The target is a bacterial DUF3224 domain-containing protein, or possibly one domain of it: MTELPKKTTVATFAITQWDETVTHEPKAGEGGAKMARVVVRKTFSGPLEATSVADVLTARGEGGAGYLASELVDGTLDGRRGTFVLQHGGIDDGGTQRAFGCVVAGSGTGQLRGLRGDVVYAHDESGARITLTYSLES

The starting binder is a nanobody: QVQLVESGGGLVQAGDSLRLSCAASGRTDGINEMGWFRQAPGKERERVASINVGTGRTDYADSVKGRFTISRDNAKRTLYLQMNTLKPEDTAVYYCAAFRLDYFPYWGQGTQVTVSS

In silico complex, binder last:
Amino acid sequence: MTELPKKTTVATFAITQWDETVTHEPKAGEGGAKMARVVVRKTFSGPLEATSVADVLTARGEGGAGYLASELVDGTLDGRRGTFVLQHGGIDDGGTQRAFGCVVAGSGTGQLRGLRGDVVYAHDESGARITLTYSLES
Amino acid sequence: QVQLVESGGGLVQAGDSLRLSCAASGRTDGINEMGWFRQAPGKERERVASINVGTGRTDYADSVKGRFTISRDNAKRTLYLQMNTLKPEDTAVYYCAAFRLDYFPYWGQGTQVTVSS
Repeated sequence: MTELPKKTTVATFAITQWDETVTHEPKAGEGGAKMARVVVRKTFSGPLEATSVADVLTARGEGGAGYLASELVDGTLDGRRGTFVLQHGGIDDGGTQRAFGCVVAGSGTGQLRGLRGDVVYAHDESGARITLTYSLES
Repeated sequence: QVQLVESGGGLVQAGDSLRLSCAASGRTDGINEMGWFRQAPGKERERVASINVGTGRTDYADSVKGRFTISRDNAKRTLYLQMNTLKPEDTAVYYCAAFRLDYFPYWGQGTQVTVSS
């Protein structure tokens, strides 16, 4: 990891489209998890003004759930226009939510070439938000 | 662990109003956003309206702005969608959604709304 200065940027988001295909259904009464592939579209507002499309894998069991996503973002981050890819996921174990992710190095285009960093999606009292902690490398 | 039950759908004429309800039960702590989505036959499920549980901020799809109003009764754990000036294009199954993760909405079973000319 380079020692370039990092910036933290927080934006809001909304899911605008959810296109789900179930890939595994547990037998009734057996327990286990329902699994799906989902195409998800989002809008972002604030310092990130963008739209995205994501390929998402979900699993939902009794008392817990998780997802993994690969997401192409197209828009403006802190005044810089381009596209970039996020790969991220989240776990809900019935009482604790944990999310993780990063910008895929080398995925940035336009003014976002060289974008690197970490990403966290969250839902809390402040709403649905994305937090990016990033640098731009030349 | 979150259960959502929609009601209030039906067959109406263009220009009519309907009010949808969604009762939430089970483990509802940690849900910070709720919304309504709809799905017409052969189409993808799309957002209609959403509300932040903590702040009360709302957001609407352009196609329903000014006609639909989302609201929530915290005491009853009930989400509402007031649908005014209904059009045939609003015909769909309407789903209540609750969010605990970015990509992990809990869905109800849906309620059919049919708007005839």

The site is a face of beta strands and adjoining loops. The target offers Ile15, Trp18, Tyr67, Tyr121 and His123 for packing, with charged Lys42, Arg60 and Asp92 among them. The binder's CDR3 lies across this face, its framework pairs backbone to backbone with target Thr16 and Trp18, and CDR1 and CDR2 approach the stretch from target His123 to Ser126. Numbering is sequential along each chain, not by an antibody scheme. All structures and binding outcomes here are predictions, with no measurements behind them. Each design is made from the best so far, the incumbent, and compared with it.

The first design is E33S+F104D+Y106D. Binder Glu33 rests against target His123, Phe104 covers target Thr58, Arg60 and Ala65, and Tyr106 grazes target Arg60 and Asp92. Predicted binding is greatly reduced. Both new aspartates form salt bridges with target Arg60, but the phenyl packing and the framework bond to target Thr16 disappear. Charge pairing seems a poor substitute for them.

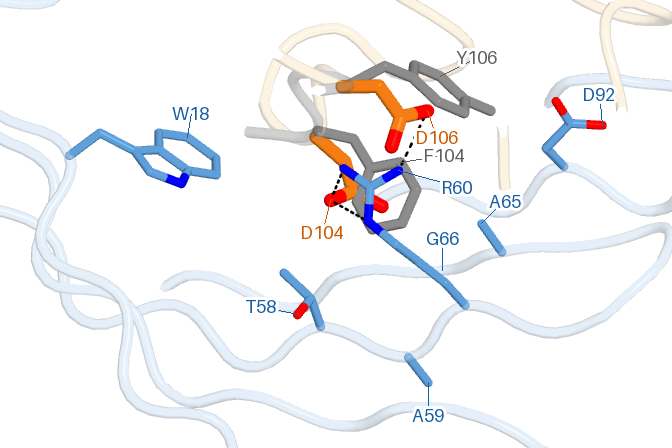
F104D+Y106D near target Thr58, Arg60 and Ala65, with old side chains gray, new ones orange and target residues blue. Only one of the repeated predictions is pictured each time, with dashes for its possible hydrogen bonds; only those that persist from model to model count as bonds in the text.

In N52D+R100N+Y103R, the outgoing Asn52 skims the target loop around Glu125, Arg100 makes a salt bridge with target Asp92, and Tyr103 sits among target Val40, Val56, Tyr67 and His88, hydrogen-bonding to Lys42. This is a much poorer predicted binder. Asn100 finds no steady partner, and Arg103 lies against target Tyr67 and Tyr121 without the Lys42 bond. Losing both polar anchors probably contributes.

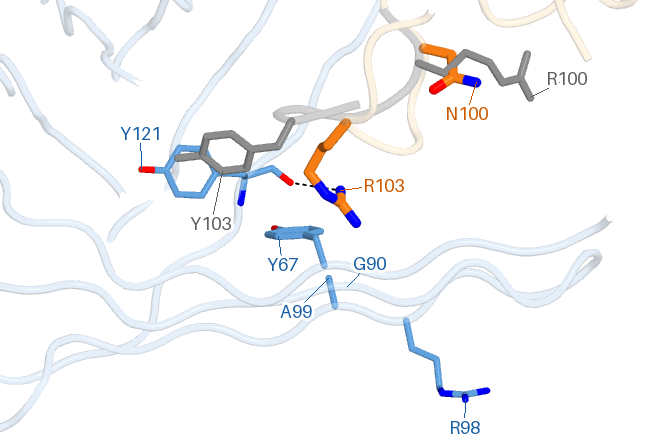
Y103R+R100N near target Tyr67 and Tyr121, with the old binder superposed on the new pose.

L101I+Y106P changes the lightly engaged Tyr106 and a leucine that spans target Tyr67, Gly90, Ile91, Asp92 and Gln97. The design ranks far lower. Ile101 keeps only target Tyr67 and Gln97. Its earlier branching may fit this patch badly, and the proline may also constrain the loop.

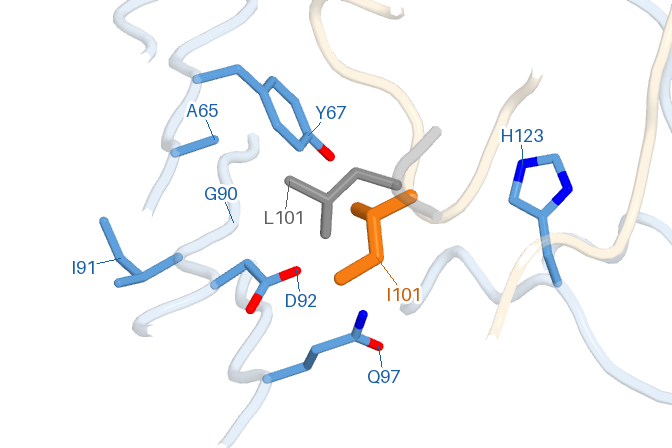
L101I beside target Tyr67, Gly90, Ile91 and Gln97.

L101R+Y106A replaces the same packed leucine and peripheral tyrosine. The predicted effect is negative. Arg101 only brushes target Gln97 and His123, and Ala106 has no lasting contact, suggesting that a long, charged chain cannot reproduce the leucine's fit.

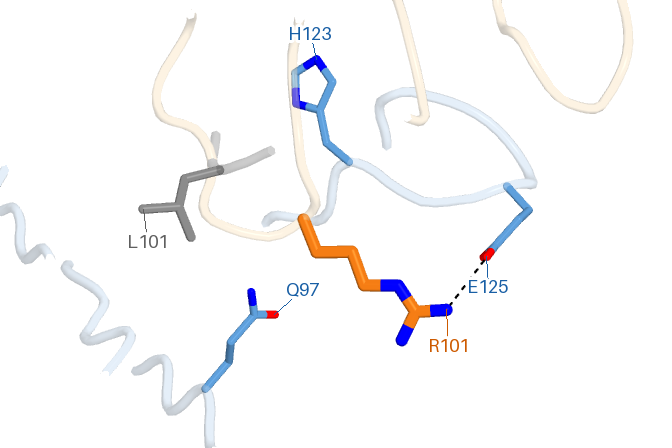
L101R near target Gln97 and His123, with the old binder superposed on the new pose.

Y103H+F104Y exchanges the binder rings that face target Lys42 and Arg60, respectively. Predicted binding is essentially unchanged, and the starting design remains the incumbent. His103 meets target Phe13 and Tyr121 and hydrogen-bonds to Tyr67, while Tyr104 keeps the old packing and bonds to target Arg60. The new interactions may roughly repay those given up.

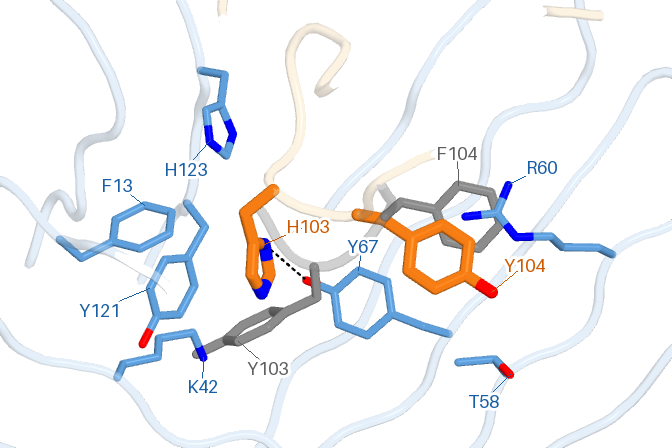
Y103H+F104Y near target Lys42, Arg60 and Tyr67, with the old binder superposed on the new pose.

R100T+Y103P+P105R replaces the partners of target Asp92 and Lys42, plus a proline resting on target Trp18. It ranks far lower. No reliable binding pose emerges, so contacts cannot explain the result, though moving a proline within CDR3 could well reshape the loop.

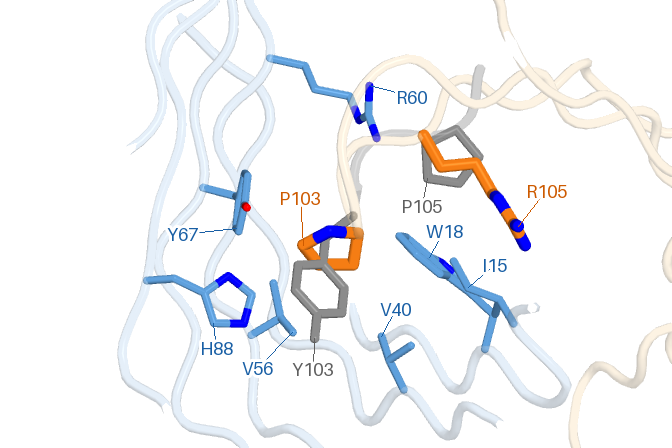
Y103P+P105R with target Trp18, Arg60 and Tyr67.

F99Q+Y103N removes two aromatics: Phe99, against target Ile15 and His123, and Tyr103, in the pocket by target Lys42. This is a better predicted binder and becomes the incumbent. Asn103 hydrogen-bonds to both target Lys42 and Tyr67 and contacts Phe13 and Tyr121. Gln99 hardly reaches the target, but binder Asp102 gains a bond to target His123. A small amide plausibly suits the pocket's polar groups, although neither swap can be credited alone.

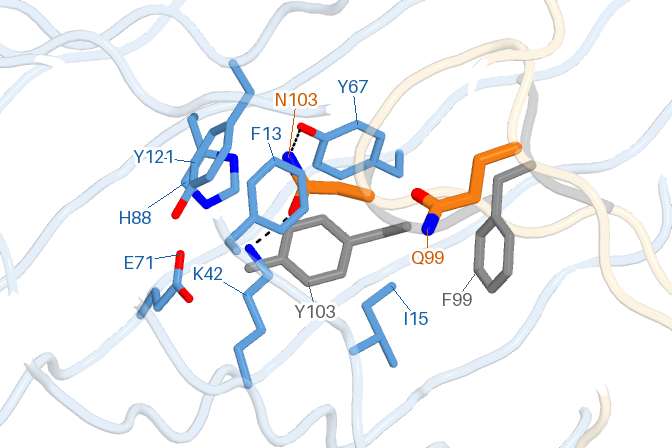
Y103N+F99Q among target Ile15, Lys42, Tyr67 and Tyr121.

N52L+R100W changes Asn52, at the fringe of the target's Glu125 loop, and Arg100, paired with target Asp92. Predicted binding is reduced. Leu52 settles against target Ser126 and Gly127, and Trp100 against target Asp92, while binder Asp102 loses a bond to target His123. The added packing apparently does not make up for the lost polar interactions.

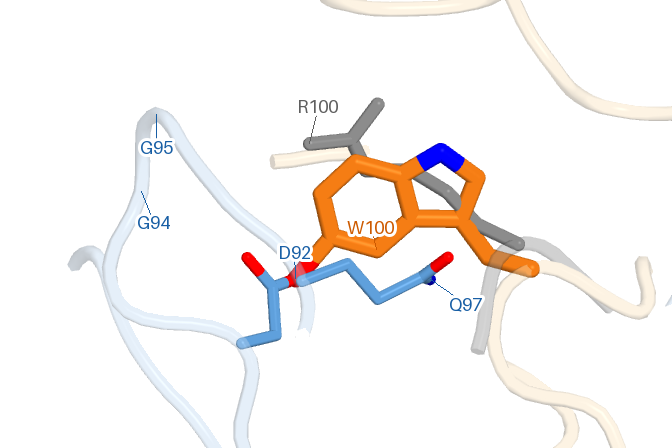
R100W beside target Asp92 and Gln97.

In N32D+N103R+F104Y, the old Asn32 bonds to target His123, Asn103 bonds to target Lys42 and Tyr67, and Phe104 covers the patch around target Ala65. The predicted effect is strongly negative. CDR3 rearranges: Arg103 pairs with target Asp92, Tyr104 moves into the Lys42 pocket, and binder Leu101 loses most of its packing. Tyr104 is tolerated alongside His103, so suspicion falls more on the arginine, which may avoid the like-charged lysine.

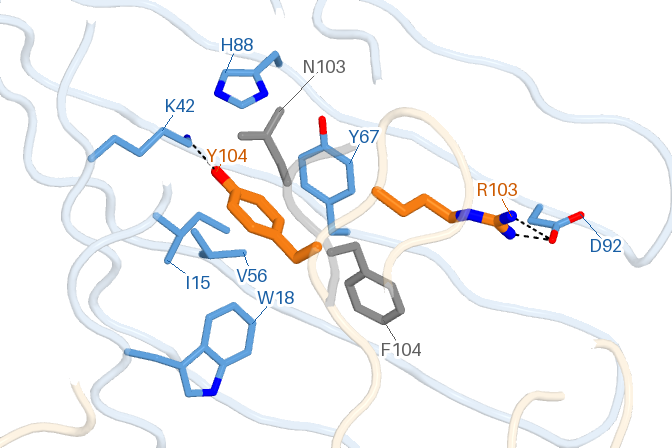
F104Y+N103R with target Lys42, Tyr67 and Asp92.

R100L+N103I puts aliphatic chains in place of the binder's links to target Asp92, Lys42 and Tyr67. It is a much poorer predicted binder. Leu100 makes only glancing contact, Ile103 lies against target Tyr67 and Asp92 without hydrogen bonds, and binder Leu101 again leaves its patch. The polar pair may help hold the whole loop in register.

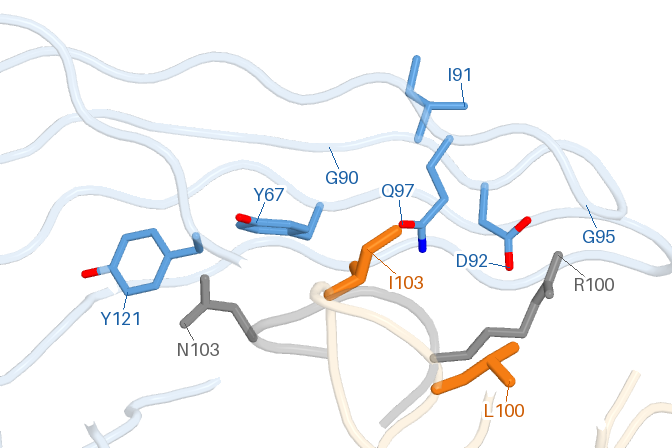
N103I+R100L near target Tyr67, Gly90 and Asp92.

G30F+G54N+R100T alters Gly30, whose backbone bonds to target His123, Gly54, just within reach of target Glu125, and the arginine on target Asp92. The design ranks far lower. Its placement on the target is too uncertain to interpret, and the lost charge or the lost glycine flexibility could each matter.

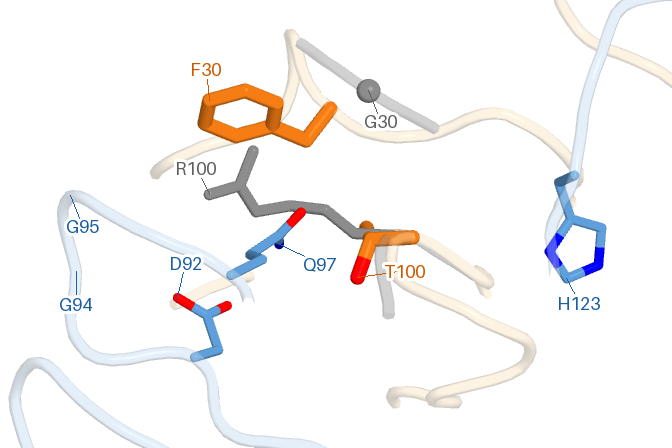
R100T+G30F with target Asp92 and His123.

In R27L+D102G, the outgoing Arg27 bonds to the backbone of target Gly94, while Asp102 lies along target Tyr121 to His123, bonding to that histidine's backbone and side chain. Predicted binding is reduced. Leu27 still touches target Gly94, and Gly102 offers only a backbone bond to target His123. Removing the aspartate probably loosens this edge, though the CDR1 swap may share the blame.

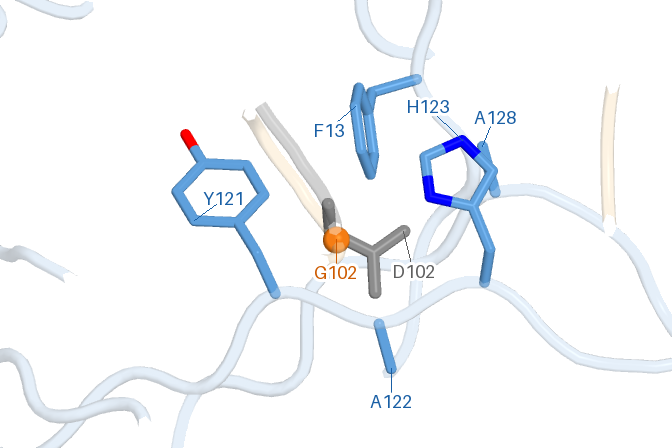
D102G beside target Tyr121, Ala122 and His123.

Q99V+N103Y replaces a glutamine that grazes target Ile15 and restores tyrosine where Asn103 bonds to target Lys42 and Tyr67. The predicted effect is strongly negative. There is no trustworthy pose to explain it. The starting design accommodates Tyr103 alongside Phe99, so these positions may depend on each other.

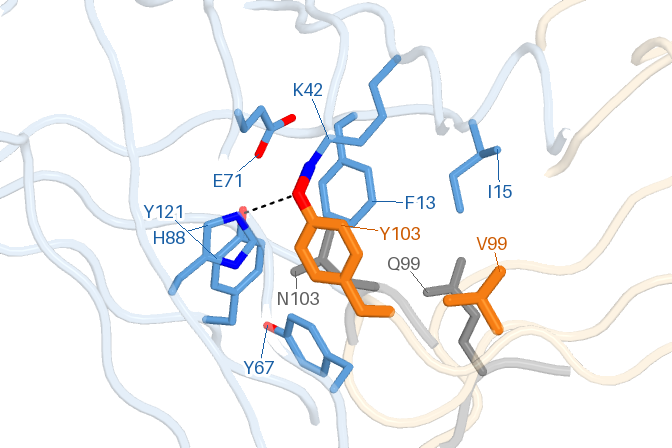
N103Y+Q99V with target Ile15, Lys42 and Tyr67.

G54H+T55V+F104L changes Gly54, near target Glu125, Thr55, against target Ser126, and Phe104, over target Thr58, Arg60 and Ala65 to Tyr67. Predicted binding is improved, and all three swaps pass into the new incumbent. Leu104 covers the same residues as the ring, His54 rests on target Glu125, and Val55 makes little contact. Binder Arg57 regains a bond to the backbone of target Ser126. The gain could come from CDR2 seating better, from the leucine's fit, or from both.

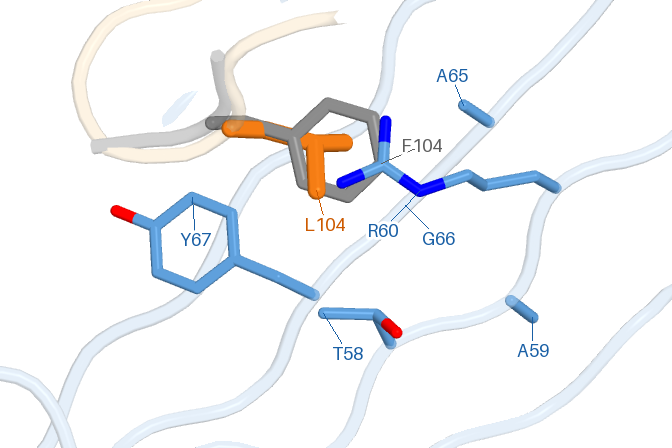
F104L over target Thr58, Arg60, Ala65 and Tyr67.

R100H+L101S replaces both the salt bridge to target Asp92 and the leucine spanning target Tyr67 and Gly90 to Asp92. This design ranks far lower. His100 merely skims target Gln97 and His123, and Ser101 bonds to target Gln97. That bond seems small compensation for losing adjacent charged and hydrophobic anchors.

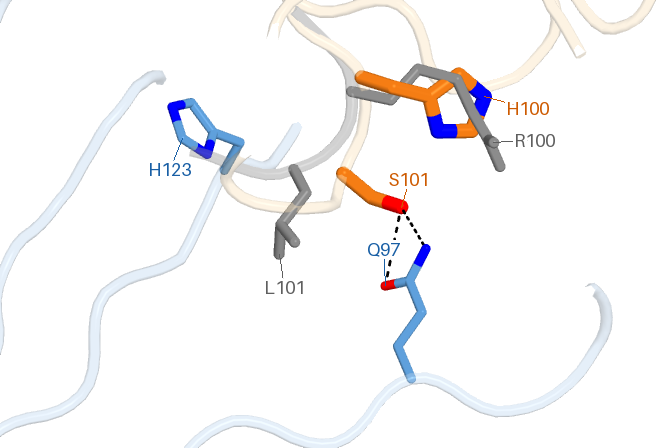
L101S+R100H near target Gln97 and His123, with the old binder superposed on the new pose.

H54F+R100L+N103I changes the histidine on target Glu125 along with the polar partners of target Asp92, Lys42 and Tyr67. Predicted binding is sharply reduced. Phe54 contacts target Asp124 and Glu125, and Leu100 is scarcely engaged. Ile103 does occupy the pocket here, but its side chain cannot bond to target Lys42 or Tyr67. Filling space appears insufficient where the target presents polar groups.

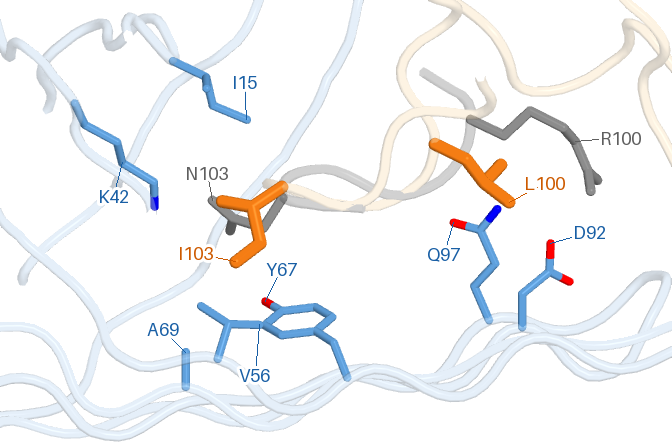
N103I+R100L with target Lys42, Val56, Tyr67 and Asp92.

In G30S+P105Y, the old Gly30 lightly touches target His123, and Pro105 lies on target Ile15 and Trp18 with its backbone bonded to Arg60. The result is a much poorer predicted binder. Tyr105 keeps those partners and Ser30 grazes target Gln97. Binder Asn32 loses its bond to target His123, but other bonds form, so the contacts do not explain the drop. Proline and glycine may be setting loop conformations.

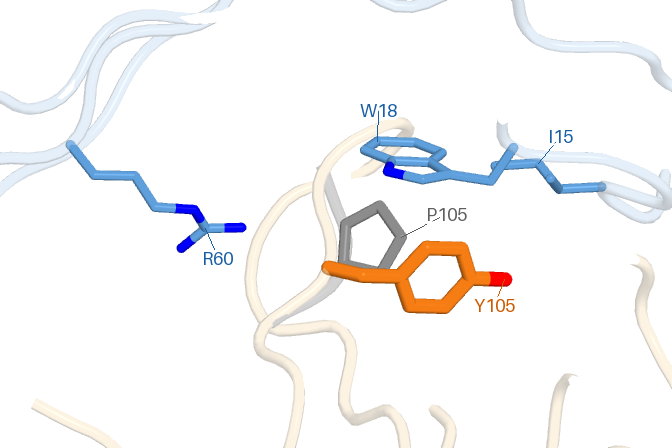
P105Y beside target Ile15, Trp18 and Arg60.

H54F+N103I+P105R replaces the histidine on target Glu125, the asparagine linking target Lys42 and Tyr67, and the proline on target Ile15 and Trp18. It ranks far lower. Phe54 and Arg105 retain their predecessors' partners, while Ile103 trades hydrogen bonds for contact with target Ile15, Val40 and Val56. Binder Arg100 is kept this time, so the lost bonds at 103 and the lost proline rigidity are plausible causes.

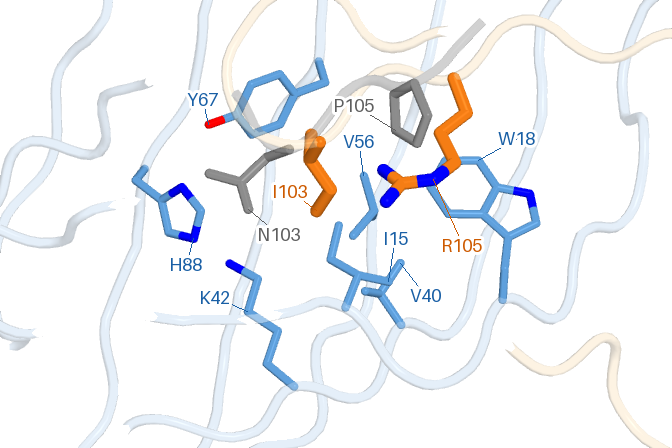
N103I+P105R among target Ile15, Trp18, Lys42 and Tyr67.

The best design overall carries G54H+T55V+F99Q+Y103N+F104L. It is a far better predicted binder than the start, with a confidently modelled interface: QVQLVESGGGLVQAGDSLRLSCAASGRTDGINEMGWFRQAPGKERERVASINVHVGRTDYADSVKGRFTISRDNAKRTLYLQMNTLKPEDTAVYYCAAQRLDNLPYWGQGTQVTVSS

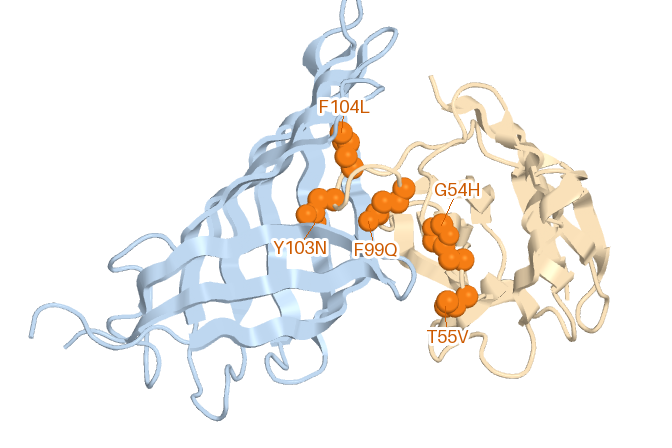
The final complex, with the target pale blue, the binder pale orange and side chains that differ from the start as orange spheres.

The predictions favor a CDR3 that matches this target's mix of polar and nonpolar patches, although every design combines swaps, so preferences at single positions are inferences. Binder position 100 wants arginine for target Asp92, and 101 wants leucine across target Tyr67 and Gly90 to Asp92. Aspartate at 102 engages target His123. Position 103 favors a neutral hydrogen-bonding side chain, with asparagine reaching both target Lys42 and Tyr67. Position 104 takes leucine or an aromatic ring over target Thr58, Arg60 and Ala65, and 105 favors proline against target Ile15 and Trp18. Around this core, the best model keeps the framework's backbone pairing with target Thr16 and Trp18, and CDR2's contacts with target Glu125 and Ser126.

The predictions argue against removing the charge at binder 100, replacing Leu101 or Pro105, stripping 102 to glycine, putting arginine, isoleucine or proline at 103, or making 104 acidic. They also warn against prizing a new salt bridge or extra hydrophobic contact when it costs the loop its existing fit.